Substitutions in a minibinder against a PIN domain protein

The target is a PIN domain-containing protein from an unclassified member of the Bacteroidota, and the sequence used may be one domain of it.

Target sequence: MKLLLDTQAFIWFSENDKSLSQKIKNEIEDTDNLIMVSIASLWEMTIKMGLGKLKLSCDIEKMIEKLYQNGFELLTILPDHLIKLSTLNLFHRNPFDRIIISQGLYENIRIISSDPIFDEYGVRRVWY

Starting binder, 86 residues: MSKKKELKLVMKFLIETFKEMKENMTEEDIKRAIRVGKQALKLAEQAKGELSEKEYEEAKSYGEEALKLKEETKTPKGREEWLKKN

Structure prediction before any mutation:
């Protein structure tokens, strides 16, 4: 199964944060699942770290290494993702979330996210 | 650098990661090692035009090893026995 992590889920997994339930952690670690992280999440993290609004145990270069060392796939942004984004209702204002949501909708990929606002967009949100 | 050359570099990083994990494999590493080995083979297929035959066969060998590791550790008993032997 293909699973797209939102930014917060990627951070929590990478930091071994207890905010991820063991059930969600097991889904991410399941070797039958293809785990993806959007370039938009790396972009958001870079901006927030530069603004002092996000503090991580390591810098963005190391976070990218962790992405690959976990066997995750980096999902780039395609023009079709932006076309999908242009059709989305504005249920909230986070542009990074809305890009990630557009990727999930266009690619037909379930999204691991703790934020119930994702449900308003009609994505298949996974959170337990 | 071309997309295929970039994929080759990431593939080589994943192969070295897989080797390192194997040398000191913990129970927590098994699933990550399987995913890393499978991803290394996937990238090798995507970068095939940039790989020598030897480089491709190496990536394929580690991918097959990752699939074997997955099968051998599919059950808790199999995982325990694998860790005991390795």
């Amino acid at each position: 199964m293909k699973l797209l992590l939102d930014t917060q889920a990627f951070i929590w997994f990478s930091e071994n944060d207890k905010s991820l339930s063991q059930k969600i952690k097991n889904e991410i670690e399941d070797t039958d699942n293809l785990i993806m992280v959007s370039i938009a999440s790396l972009w958001e993290m870079t901006i927030k770290m530069g603004l002092g609004k996000l503090k991580l145990s390591c810098d963005i270069e190391k976070m990218i290494e962790k992405l690959y060392q976990n066997g995750f796939e980096l999902l780039t942004i395609l023009p079709d993702h932006l076309i999908k984004l242009s059709t989305l209702n504005l249920f909230h204002r986070n542009p990074f979330d809305r890009i990630i949501i557009s990727q999930g909708l266009y690619e037909n990929i379930r999204i691991i996210s703790s934020d119930p606002i994702f449900d308003e967009y009609g994505v298949r949100r996974v959170w337990y | 650098m071309s997309k295929k050359k970039e994929l080759k570099l990431v593939m080589k990083f994943l192969i070295e990661t897989f080797k390192e994990m194997k040398e000191n494999m913990t129970e927590e590493d098994i699933k990550r090692a399987i995913r890393v080995g499978k991803q290394a083979l996937k990238l090798a297929e995507q970068a095939k035009g940039e790989l020598s035959e030897k480089e491709y066969e190496e990536a394929k060998s580690y991918g097959e090893e990752a699939l074997k590791l997955k099968e051998e550790t599919k059950t808790p008993k199999g995982r325990e026995e694998w860790l005991k032997k390795n």

The site on the target comprises helical residues I28, E29, E65, Y68, Q69 and N70, strand residues L34 and E73, and loop residues T31, D32, G71 and F72. Initially, binder helix 1 lies against Y68 and Q69, helix 2 spans T31, N70 and E73, and helix 3 reaches D32. All structures and binding outcomes here are predictions, with no measured affinities behind them. Each step modifies the baseline, the best design so far, and is compared with it.

Step 1. Once L14F and R32Y are introduced, the predicted interaction weakens. Binder L14 in helix 1 packs against target Y68, and R32 in helix 2 against target Q69 and N70. The variant cannot be placed reliably. Either aromatic ring may fit poorly where a more flexible chain sat, and the baseline stays.

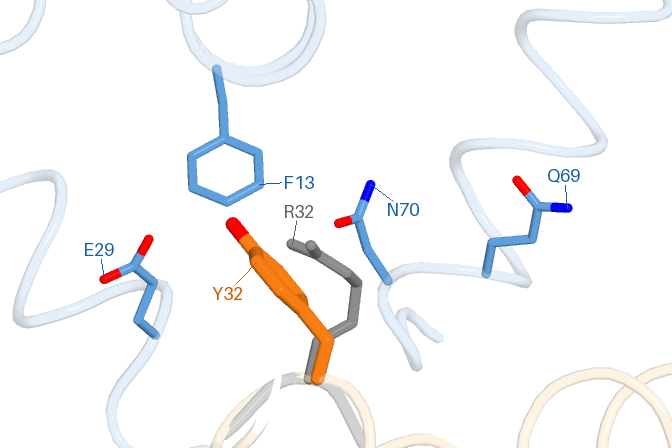
R32Y near target F13, E29, Q69 and N70, with the variant laid onto the earlier pose, the old side chain gray, the new one orange and target residues blue. In every panel, a dashed line is a polar contact in that particular model; the text follows the consensus of the predictions, so the two can differ.

Step 2. The K8I substitution is predicted to reduce affinity. Binder K8 in helix 1 has no steady contact with the target, so contacts do not explain the result. The variant's pose is uncertain, and it is dropped.

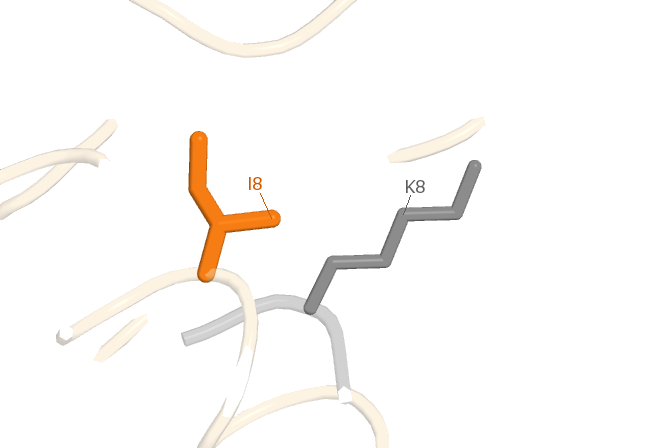
K8I, with no target residue close enough to draw.

Step 3. Introducing K8I with D29N increases predicted affinity. Neither position touches the target steadily, before or after. Comparison with step 2 points to D29N in helix 2, at least alongside I8. Removing a negative charge may suit this acidic site, although no contact shows it. Both substitutions enter the baseline.

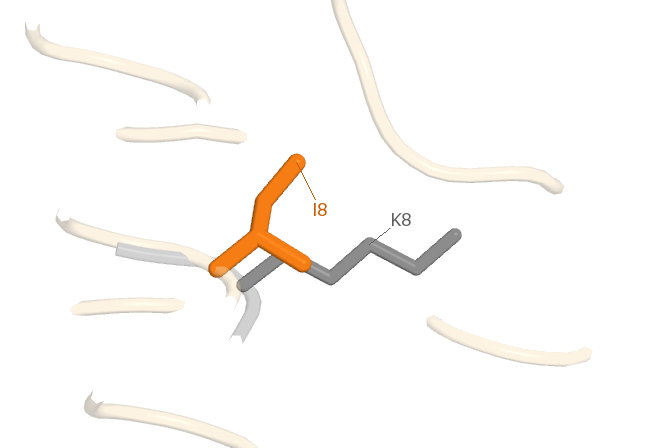
K8I, with no target residue within drawing range.

Step 4. With V10I, the variant is expected to roughly match the baseline. Both side chains pack against target Y68 from helix 1, so the extra carbon appears tolerated without adding anything useful. V10 is retained.

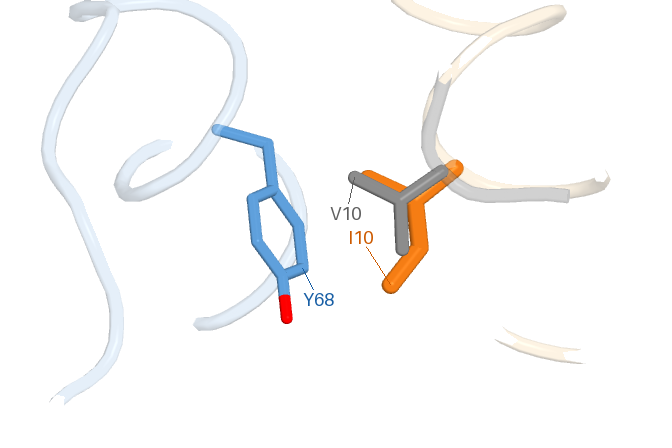
V10I beside target Y68.

Step 5. V10T, F13L and V36I together are predicted to weaken binding sharply, and no dependable pose emerges. In the baseline, binder V10 contacts target Y68, F13 covers E65, Y68 and Q69, and V36 in helix 2 meets Q69. Added polarity, a lost ring or extra bulk could each disturb this patch. None is kept.

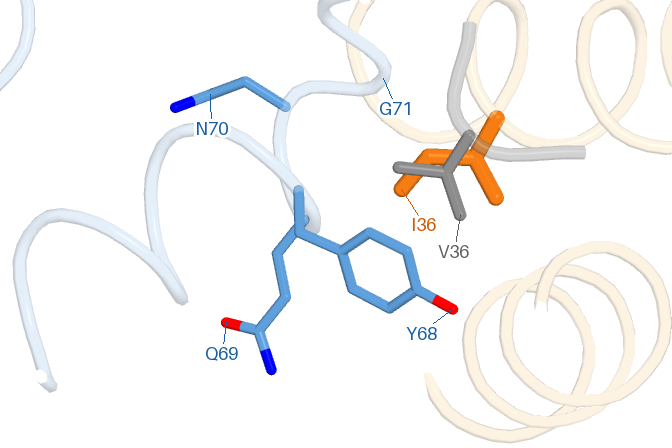
V36I near target Y68, Q69, N70 and G71.

Step 6. For V10L with K70L, predicted binding is far below the baseline. Binder K70 in helix 3 packs against target T31 and forms a salt bridge with D32, which leucine cannot do. L10 also changes the shape presented to target Y68. The pose is unresolved, the cause is not isolated, and the baseline stands.

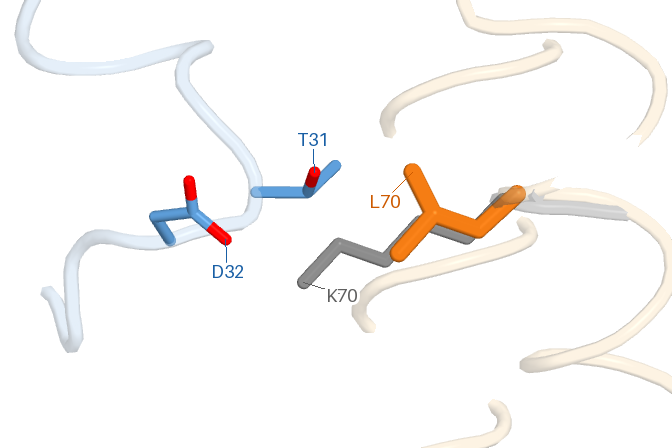
K70L beside target T31 and D32.

Step 7. Once F13V and R32P are introduced, the modelled interaction weakens greatly, with no trustworthy placement. Valine has less reach than binder F13 across target E65, Y68 and Q69. Proline removes the long chain resting on target Q69 and N70 and may distort helix 2. Both are discarded.

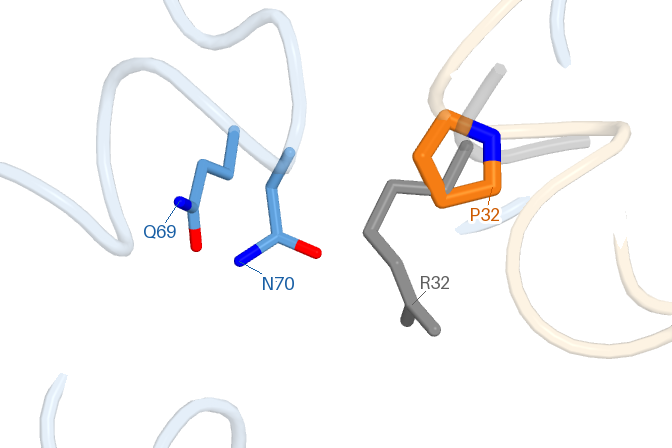
R32P beside target Q69 and N70.

Step 8. The combination of I34L, K38E and Q39H greatly reduces predicted affinity and is dropped. In baseline helix 2, I34 packs against target T31, K38 hydrogen bonds to the T31 backbone, and Q39 grazes target L34, G71 and E73. The variant has no clear pose. Glutamate cannot donate that hydrogen bond and may be repelled by the acidic surface, but the other substitutions could also contribute.

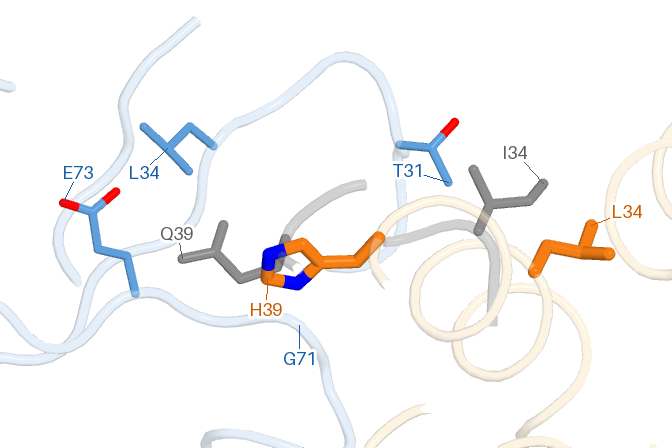
Q39H and I34L near target T31, L34, G71 and E73.

Step 9. Introducing Q39R greatly increases predicted affinity. Arginine packs against target E73, which glutamine only brushed, and its charge plausibly suits that neighbor, although no salt bridge appears. Helix 1 contacts also change: binder E6 and L9 now pack against target Y68, and E6 hydrogen bonds to it. Binder L14, T17 and R32 lose contact with target Y68, Q69 and N70, respectively. Q39R joins the baseline.

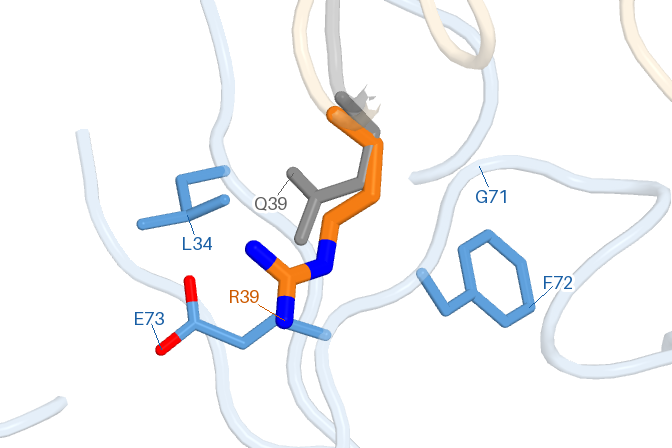
Q39R near target L34, G71, F72 and E73.

Step 10. With M11A, the baseline is expected to remain the better binder by far. Neither side chain contacts the target steadily, yet binder E6 and L9 lose target Y68, while R32 and R35 gain contacts elsewhere. Methionine may help hold helix 1 in position, and it is retained.

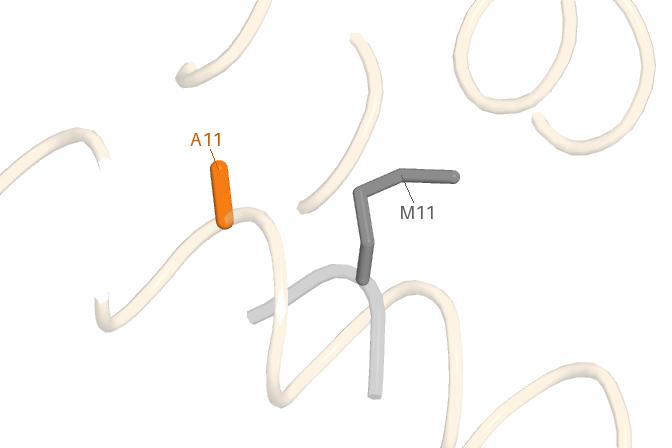
M11A, with the old binder laid onto the new pose and no target residue near enough to draw.

Step 11. F13I is predicted to leave binding about the same. Isoleucine keeps target Y68 and Q69 but loses E65, while binder R32 regains target N70. An aromatic ring therefore seems dispensable here, though F13 stays in the baseline.

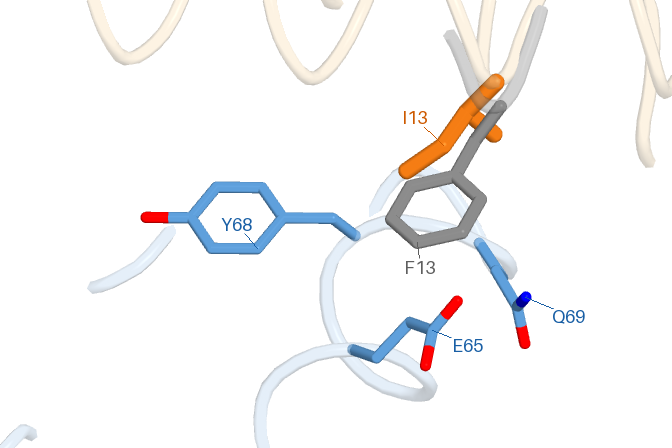
F13I beside target E65, Y68 and Q69.

Step 12. For L9I, predicted binding is level with the baseline. Both isomers pack against target Y68. Binder E6 loses its hydrogen bond to that residue, while R39 gains a salt bridge with target E73 and R32 contacts target N70. These changes may offset one another, and L9 stays.

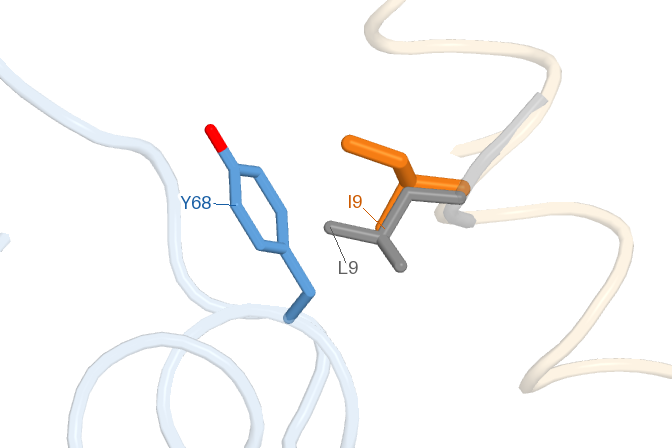
L9I beside target Y68.

Step 13. Once V10A, F13Y and R35M are introduced, the predicted interaction weakens markedly. Binder A10 no longer reaches target Y68, whereas Y13 keeps the contacts of F13. In helix 2, M35 still packs against target T31 but lacks arginine's hydrogen bonds to the E29 and N70 backbone. Either loss could matter, and the variant is dropped.

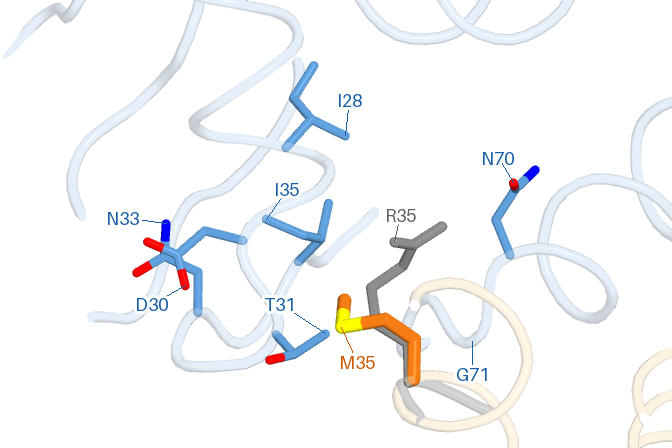
R35M near target I28, D30, T31, N33, I35, N70 and G71.

Step 14. The set F13L, R39Q and G49E strongly reduces predicted affinity. Binder L13 keeps only target Y68, Q39 just skims target G71 and E73, and E49 in helix 2, like the glycine, has no steady contact. Binder E6 and L9 leave Y68 as L14 and T17 return to the interface. This largely undoes the step 9 arrangement, with no single cause isolated, and the baseline stays.

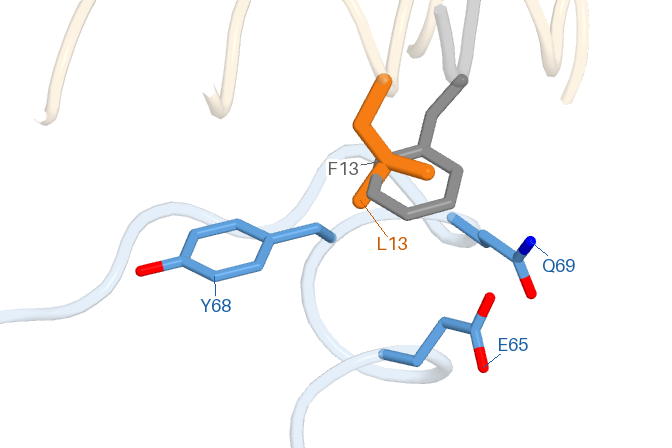
F13L near target E65, Y68 and Q69, with the old binder laid onto the new pose.

Step 15. Introducing E6D with F13Y greatly decreases predicted affinity. The shorter aspartate loses both the packing and the hydrogen bond with target Y68. Binder Y13 keeps Y68 and hydrogen bonds to target Q69, but loses E65. The pose shifts, and binder L9 and R32 release Y68 and Q69, respectively. Either substitution could drive the shift, and neither is kept.

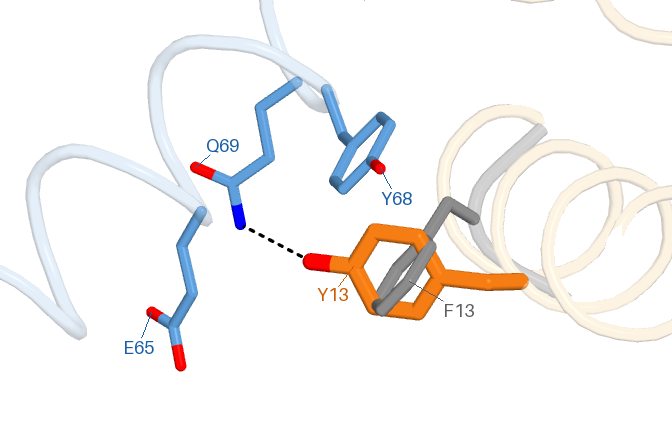
F13Y near target E65, Y68 and Q69, with the old binder laid onto the new pose.

Step 16. With K31F, the baseline is expected to remain much the better binder. Binder K31 in helix 2 packs against target E29 and T31. Phenylalanine keeps E29 but exchanges T31 for target F13, and binder R35 trades its backbone hydrogen bond to target E29 for one to I28. A flexible, positive side chain probably suits this acidic edge better than a ring. K31 stays.

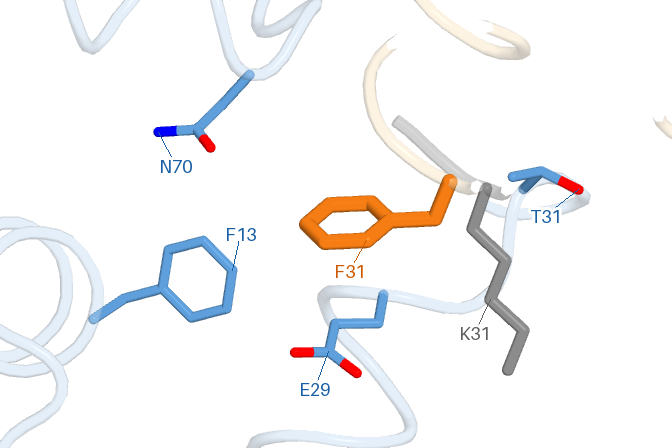
K31F near target F13, E29, T31 and N70.

Step 17. R39Q, Y62K and E64K together are predicted to strengthen binding. Binder Q39 now packs against target G71 as well as E73, and R32 regains target N70. Positions 62 and 64 in helix 3 have no steady target contact before or after. The lysines may help through overall charge or the binder's fold, but no substitution is isolated. All three are carried forward.

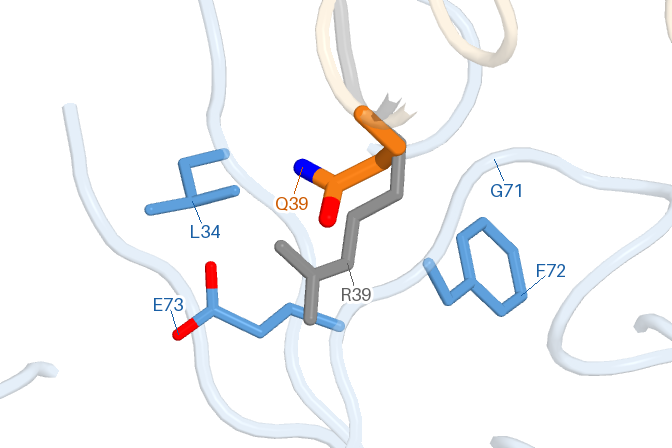
R39Q near target L34, G71, F72 and E73.

The step 17 design is the best overall. It differs from the start by K8I, D29N, Y62K and E64K, none of which steadily touches the target. It is predicted to bind far better than the start, and its interface is modelled with confidence.

Final binder: MSKKKELILVMKFLIETFKEMKENMTEENIKRAIRVGKQALKLAEQAKGELSEKEYEEAKSKGKEALKLKEETKTPKGREEWLKKN

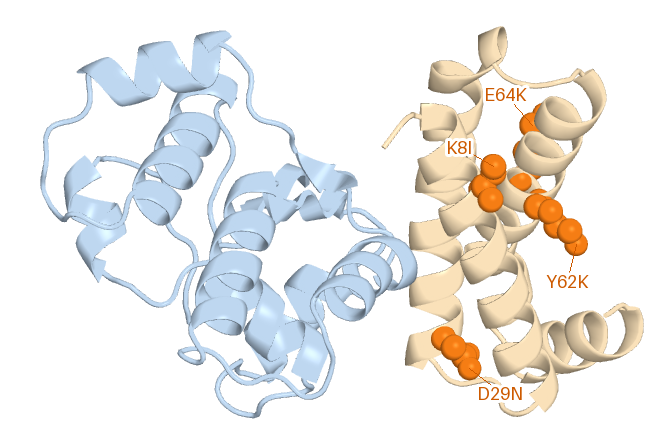
The final complex, with the target pale blue, the binder pale orange and side chains that differ from the start as orange spheres.

The predictions favor a mostly hydrophobic cluster around target Y68, formed by binder L9, V10 and F13, with M1 alongside and E6 long enough to hydrogen bond. Isoleucine is tolerated at 9, 10 or 13 individually. Along the target's loops and acidic edge, they favor long, positive side chains: binder K31 against E29 and T31, R32 against Q69 and N70, R35 and K38 donating hydrogen bonds to the backbone, and K42 and K70 pairing with E73 and D32. Binder I34 and V36 add compact packing at target T31 and G71. Position 39 suits arginine or, depending on the rest of the binder, glutamine.

The clearest substitutions to avoid are alanine at binder position 11 and phenylalanine at 31. Shortening E6 or V10, placing leucine or tyrosine at 13, and removing the positive charge at 32, 35, 38 or 70 are also disfavored, though only on evidence from combined substitutions.